Substitutions in an antibody Fv directed at an archaeal cold-shock domain

The target is a cold-shock domain (CSD) from a protein of the Asgard archaea. Its site lies on the face of a β-sheet and the adjoining turns, where exposed aromatic rings sit among charged side chains. All structures and binding effects here are model predictions, and experiments might show otherwise.

Target sequence: MKGTIKRILYEKNFGFLSVEDEEKDIFFHRSGVKEDFNDLRDGEEVEFEIEDKERGPQATNIVKI

Starting Fv: VH: QVQLVQSGAEVRKPGASVKVSCKASGDSLPVYDDSWVRQAPGQGLEWMGSILNWDGKTAYAQKFQGRVTITADESTSTAYMELSSLRSEDTAIYYCARLNLSSGYFYSWGKGTLVTVSS VL: DIQMTQSPSTLSASIGDRVTITCRASEGISKYLAWYQQKPGKAPKLLIYKASNLASGAPSRFSGSGSGTDFTLTISSLQPDDFATYYCQQGYSSLLTFGGGTKLEIK

Predicted complex (target, then binder):
Amino acid sequence: MKGTIKRILYEKNFGFLSVEDEEKDIFFHRSGVKEDFNDLRDGEEVEFEIEDKERGPQATNIVKI
Amino acid sequence: QVQLVQSGAEVRKPGASVKVSCKASGDSLPVYDDSWVRQAPGQGLEWMGSILNWDGKTAYAQKFQGRVTITADESTSTAYMELSSLRSEDTAIYYCARLNLSSGYFYSWGKGTLVTVSS
Amino acid sequence: DIQMTQSPSTLSASIGDRVTITCRASEGISKYLAWYQQKPGKAPKLLIYKASNLASGAPSRFSGSGSGTDFTLTISSLQPDDFATYYCQQGYSSLLTFGGGTKLEIK
């Protein structure tokens, strides 16, 4: 899937993606990022997968496009 | 909608500790902070710290670093705030509140717990 | 920490007045600014989120504006129910902060 980084809270180890035609942002944790999490920036385009875990859906295998 | 139910009023002497609970019920966001905000009599709102439900990571305001401990028990949907080494200046209403992480606002508040610290 | 400076600290106004309360952040917070109303003995109530979005159940006479460091809350025509204390809060940083509050009093 493709999406755009909406915001990152570096010190709390998480962020949110937006996807075209989706109203809700998708949560991601630092552990789901294949690249260096601290190198991600708001507005960057990424490729990712959605995993359904007990705590709900999250983006994983996140890489910059 | 999530409802937050806090434990009852507490009276403590200086130097003691207090632990306030906050039980959540109803629908909630899948990822959130359980935050604690206090208000001394006649004073403003003061964020103390939070715990992220996803991984248990905490953050504390520098003023409270070393005295506050925030924990959560997901099996009972309950968050706790413990404040140690109490002083008379810690007399306040303590609120639990839930932060919408993507937009940065508190969407639900407990009714508050009065903690009175007096000798 | 991001300091939030509200002004005025106290405001006296009459029913029907247009009221403006300001909030300034010590550094840029984008649009991550919320406004709360608090009445004595009650928990704060959300009025505005993300600088300008009206919260569900908040009266349409409330509006918010601003981005970056300078934000305003406006009440277009003051009603008796609006006499309360108002707080801004930034949600940009992982370390959240509130403004000092603005007490809105009847003139």
């Amino acid at each position: 899937m493709k999406g755009t980084i909406k915001r990152i809270l570096y010190e709390k180890n998480f962020g949110f993606l937006s996807v075209e035609d989706e109203e809700k942002d998708i949560f991601f944790h630092r552990s789901g990022v294949k690249e260096d999490f601290n190198d991600l920036r708001d507005g960057e385009e990424v490729e990712f997968e959605i995993e359904d875990k007990e705590r709900g859906p999250q983006a994983t295998n996140i890489v910059k496009i | 909608q999530v409802q937050l139910v806090q434990s009852g009023a507490e009276v403590r002497k200086p130097g003691a500790s207090v632990k306030v609970s906050c039980k959540a019920s109803g629908d909630s966001l899948p990822v959130y902070d359980d935050s604690w905000v206090r208000q001394a009599p006649g004073q403003g709102l003061e964020w103390m710290g939070s715990i992220l439900n996803w991984d248990g990571k905490t953050a504390y305001a520098q003023k409270f670093q070393g005295r506050v401990t925030i924990t959560a028990d997901e099996s009972t949907s309950t968050a706790y705030m413990e404040l140690s080494s109490l002083r008379s200046e810690d007399t306040a209403i303590y609120y639990c509140a839930r932060l919408n992480l993507s937009s940065g606002y508190f969407y639900s508040w407990g009714k508050g717990t009065l903690v009175t610290v007096s000798s | 920490d991001i300091q939030m400076t509200q002004s005025p600290s106290t405001l006296s106004a009459s029913i029907g007045d247009r009221v403006t309360i300001t909030c300034r952040a010590s550094e840029g917070i984008s649009k991550y600014l919320a406004w709360y109303q608090q009445k004595p003995g009650k928990a704060p109530k959300l009025l505005i989120y993300k600088a300008s979005n009206l919260a569900s159940g908040a009266p349409s006479r409330f509006s918010g504006s601003g981005s970056g460091t300078d934000f305003t809350l406006t009440i277009s025509s003051l009603q008796p129910d609006d006499f309360a204390t108002y707080y801004c809060q930034q949600g940009y940083s992982s370390l959240l902060t509130f403004g000092g509050g603005t007490k809105l009093e009847i003139k």

Binder residues are labelled HC (heavy chain) or LC (light chain) and numbered sequentially along each chain; unlabelled residues belong to the target. Each candidate is compared with the parent sequence, the best design so far.

The first candidate, HC P30R with V31A, is predicted to be damaging. In CDR-H1, HC Pro30 grazes Arg55 and HC Val31 rests against Phe27; the variant has no reliable binding mode. Added positive charge near Arg55 or reduced cover for Phe27 could be responsible.

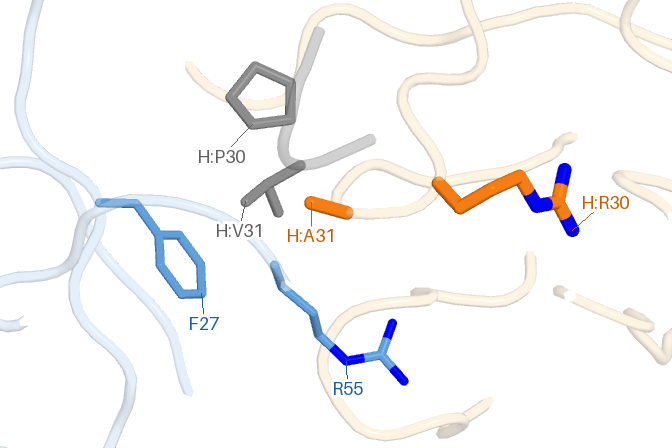
HC P30R and V31A overlaid on the parent pose by Phe27 and Arg55, with old side chains gray, new ones orange and target residues blue. The close-ups each come from a single predicted structure, whose polar contacts are dashed; the text counts only contacts that most of the models share.

Combining HC P30E, N53T and S102G is also predicted to be damaging, leaving the Fv without a convincing placement. Glutamate might suit nearby Arg55, but glycine removes the HC Ser102 side chain that meets Phe16 and may loosen the CDR-H3 backbone bonded to Arg7.

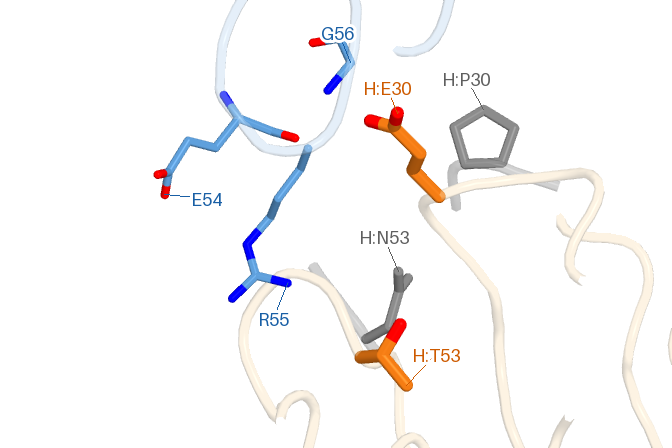
HC P30E and N53T overlaid on the parent pose near Glu54, Arg55 and Gly56.

HC P30R and V31P with LC G91R are predicted to be damaging. No dependable complex emerges. The backbone of LC Gly91 normally hydrogen-bonds to Arg7, where another arginine could bring crowding and repulsion, although the CDR-H1 substitutions may contribute.

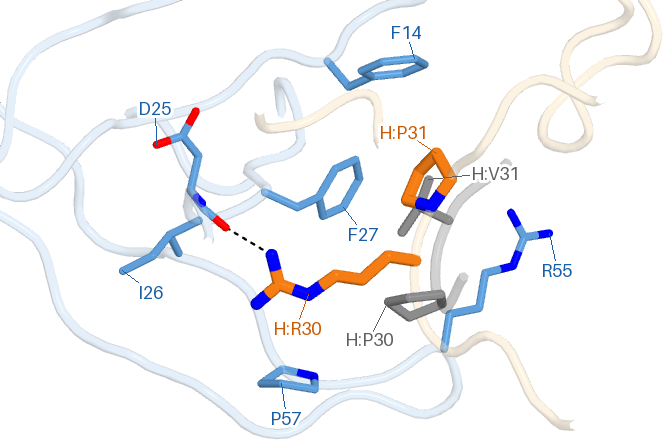
HC P30R and V31P near Phe14, Phe27 and Arg55.

The CDR-H2 pair HC N53W and W54L is predicted to be damaging, and its orientation is uncertain. HC Trp54 lies against Phe27, His29, Arg55 and Gln58. Leucine lacks that broad, flat surface, and a neighbouring tryptophan apparently cannot compensate.

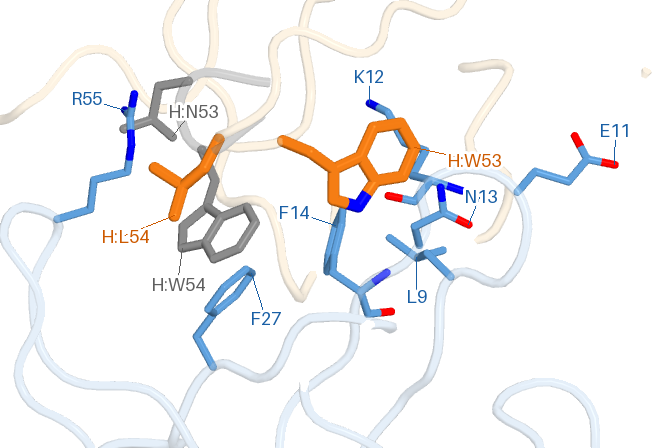
HC N53W and W54L overlaid on the parent pose near Phe14, Phe27 and Arg55.

Together, HC D55I, HC L101I and LC S94G are predicted to be damaging. The parent residues respectively hydrogen-bond to His29, cover Phe14 and Phe16, and touch Lys12. Isoleucine branches closer to the backbone than leucine and may fit the rings poorly, but the variant yields no trustworthy structure to check.

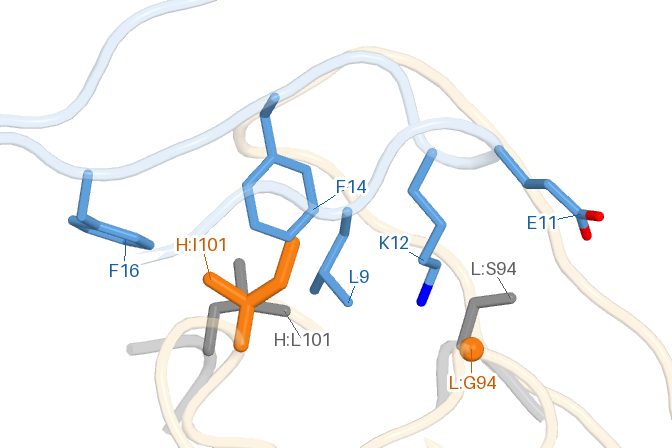
HC L101I and LC S94G overlaid on the parent pose by Lys12, Phe14 and Phe16.

For HC L52A, L101F and S102D, the effect is predicted to be damaging, with no settled pose. Phenylalanine may be too bulky for the leucine's place on Phe14 and Phe16, while aspartate puts a charge beside Phe16. Alanine trims only marginal contacts with Lys12 and Phe14.

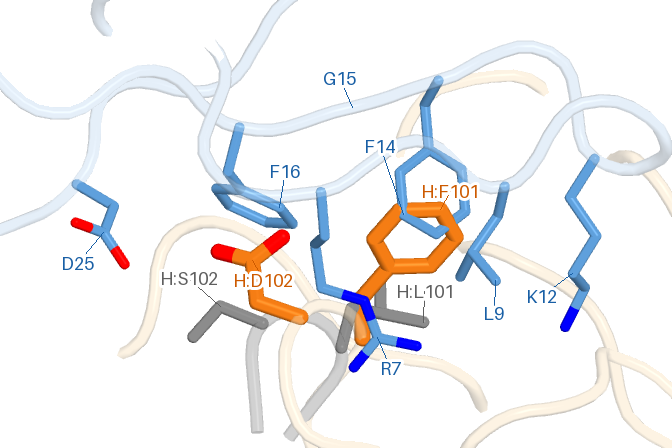
HC L101F and S102D overlaid on the parent pose near Arg7, Phe14, Phe16 and Asp25.

The set HC W54D, K57P and L101F is likewise predicted to be damaging and cannot be placed reliably. It alters the main partners of both Phe27 and Phe16, and a small, charged aspartate seems a poor replacement for tryptophan.

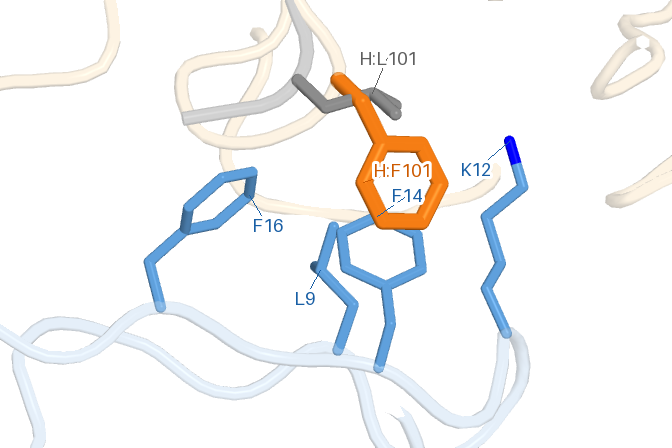
HC L101F overlaid on the parent pose among Leu9, Lys12, Phe14 and Phe16.

HC D33N with L52S is predicted to be tolerated, with essentially no change. The HC Asp33 salt bridge to Lys12 disappears, and neither new residue holds a lasting contact. The Fv shifts, however, so that HC Trp54 reaches Phe14 and HC Ser102 hydrogen-bonds to Asp25, perhaps offsetting the loss. The starting design remains the parent sequence.

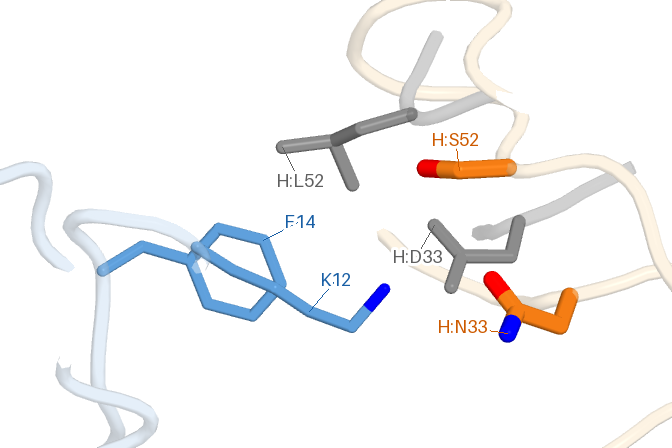
HC D33N and L52S beside Lys12 and Phe14.

Introducing HC W54Y, D55N and S103T is predicted to be advantageous, and all three are carried forward. HC Tyr54 keeps a ring against Phe27 and His29 but gives up the tryptophan's contacts with Arg55 and Gln58. HC Asn55 loses the hydrogen bond to His29, and HC Thr103, like serine, only skims Arg7. These local changes do not explain the gain. It may come from an accompanying shift, in which HC Ser28 hydrogen-bonds to Lys24 and HC Ser102 nestles against and bonds to Asp25.

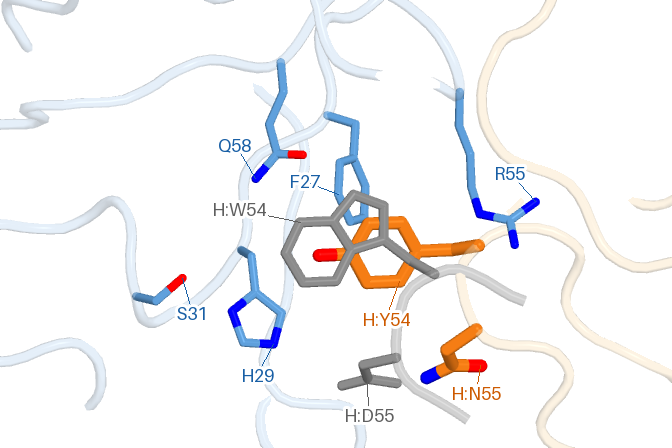
HC W54Y and D55N near Phe27, His29, Arg55 and Gln58.

Against this new parent sequence, HC G104S with LC S94Y is predicted to be damaging. HC Ser104 gains a hydrogen bond to Arg7, while LC Tyr94 merely brushes Glu11 and Lys12. The contacts offer no clear reason for the decline.

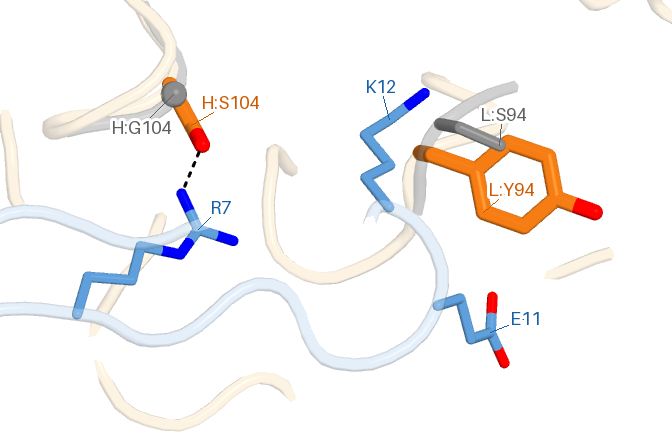
HC G104S and LC S94Y with Arg7, Glu11 and Lys12.

HC Y54I, L101Q and S102A are predicted to be severely damaging, and no credible complex remains. They remove the ring facing Phe27 and His29, put a polar amide against Phe14 and Phe16, and delete the hydroxyl available to Asp25. Any of these could matter.

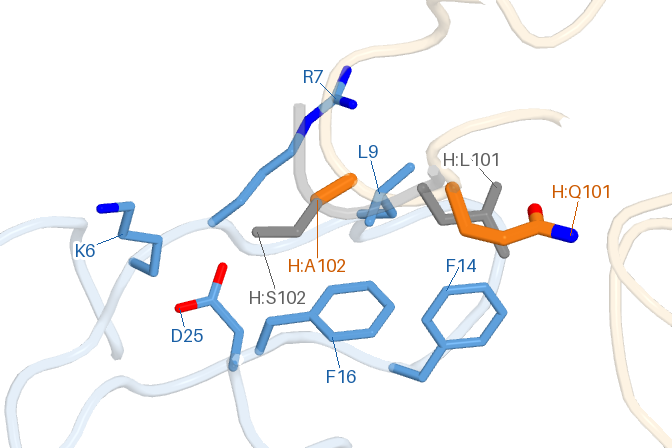
HC L101Q and S102A overlaid on the parent pose by Phe14, Phe16 and Asp25.

The combination of HC L101Y, HC G104D and LC S94A is predicted to be highly damaging. Its binding mode is unresolved. Tyrosine may overfill the space at Phe14 and Phe16, and aspartate, despite neighbouring Arg7, may not suit a loop position held by glycine.

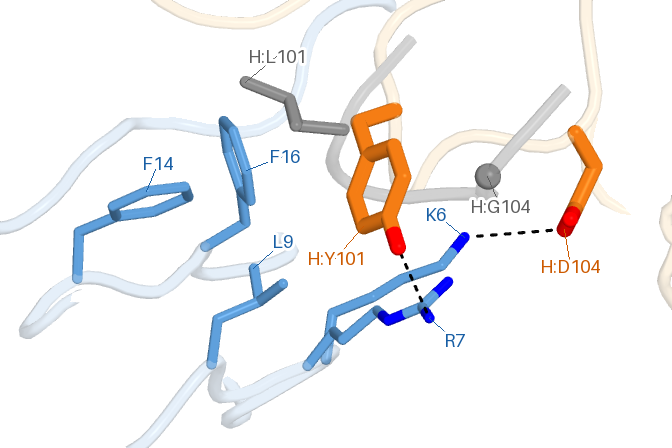
HC L101Y and G104D near Arg7, Phe14 and Phe16.

Pairing HC L101P with LC S94T is predicted to be damaging. The Fv adopts another pose, in which HC Pro101 only just reaches Lys24 and LC Thr94 has no stable partner. Losing the leucine's contacts with Phe14 and Phe16, and its backbone hydrogen bond to Arg7, is the likelier cause.

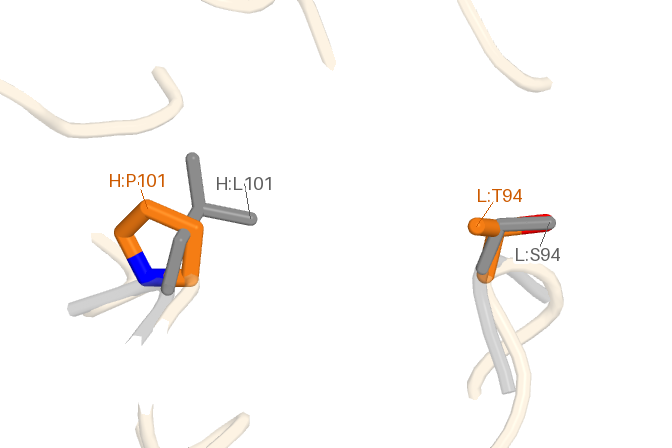
HC L101P and LC S94T, with the parent laid onto the new pose and no target residue close enough to draw.

HC G104R with LC G91L is predicted to be very damaging, leaving no well-defined pose. Both glycines border Arg7, which hydrogen-bonds to the LC Gly91 backbone. Large side chains probably crowd this region, and arginine adds a like charge.

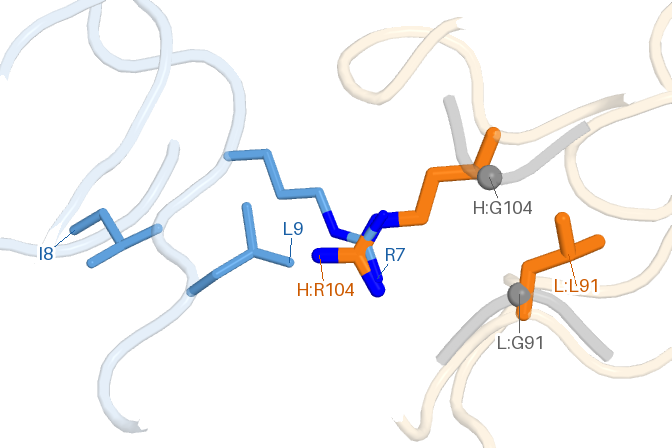
HC G104R and LC G91L overlaid on the parent pose by Arg7, Ile8 and Leu9.

The pair HC K57E and Y105E is predicted to be advantageous and enters the parent sequence. Neither old residue contacts the target persistently. HC Glu57 now forms a salt bridge with Lys12, a plausible source of the gain, although HC Glu105 could help indirectly without touching the target.

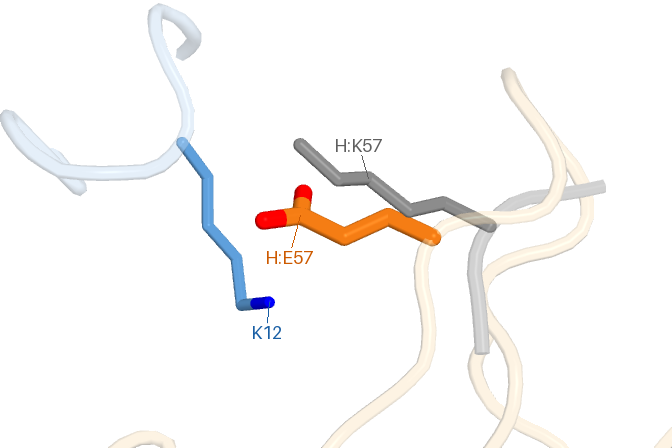
HC K57E beside Lys12.

Adding HC D33E, L52V and T103E is predicted to be advantageous, and these too are retained. The longer HC Glu33 makes a salt bridge to Lys12, which the aspartate had ceased to hold, and HC Val52 preserves the contact with Phe14. HC Glu103 trades a faint touch on Arg7 for a salt bridge to Lys6, though it lies near the like-charged Asp25. HC Leu101 gains Leu9, while HC Ser102 fits less closely against Asp25. Better charge pairing probably contributes, but no substitution is isolated.

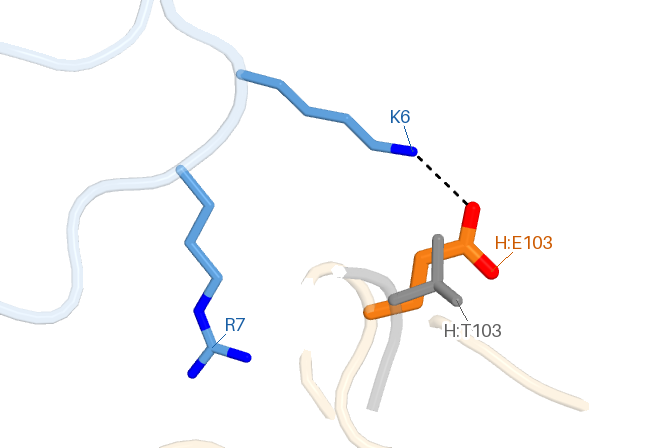
HC T103E beside Lys6 and Arg7.

This candidate is the best overall and is predicted to be far better than the start, with a confidently modelled interface. It carries HC D33E, L52V, W54Y, D55N, K57E, S103E and Y105E.

Final Fv: VH: QVQLVQSGAEVRKPGASVKVSCKASGDSLPVYEDSWVRQAPGQGLEWMGSIVNYNGETAYAQKFQGRVTITADESTSTAYMELSSLRSEDTAIYYCARLNLSEGEFYSWGKGTLVTVSS VL: DIQMTQSPSTLSASIGDRVTITCRASEGISKYLAWYQQKPGKAPKLLIYKASNLASGAPSRFSGSGSGTDFTLTISSLQPDDFATYYCQQGYSSLLTFGGGTKLEIK

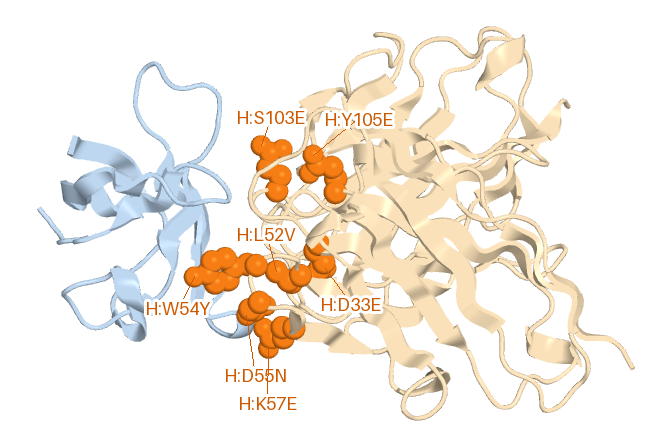
The final complex, with the target pale blue, the binder pale orange and side chains that differ from the start as orange spheres.

The predictions favor a compact hydrophobic centre. HC Leu101 covers Leu9, Phe14 and Phe16, supported by HC Val52, while an aromatic ring at HC 54 meets Phe27 and His29, with HC Val31 alongside. A small hydroxyl side chain at HC 102 suits Phe16 and Asp25. Arg7 is held by the backbones of HC Leu101, LC Gly91 and LC Tyr92 and by the LC Tyr32 side chain.

Around this centre, the models favor acidic partners for basic residues: HC Glu33 for Lys12, HC Glu103 for Lys6 and framework HC Glu74 for Arg55. The HC Glu57 salt bridge is not evident in the final interface, so its role is less certain. LC Ser94 supplies a hydrogen bond to Glu11.

The predictions disfavor replacing HC Leu101 or Ser102, losing the ring at HC 54, and enlarging HC Gly104 or LC Gly91. Because every candidate combines substitutions, these cautions rest on recurring patterns rather than isolated effects.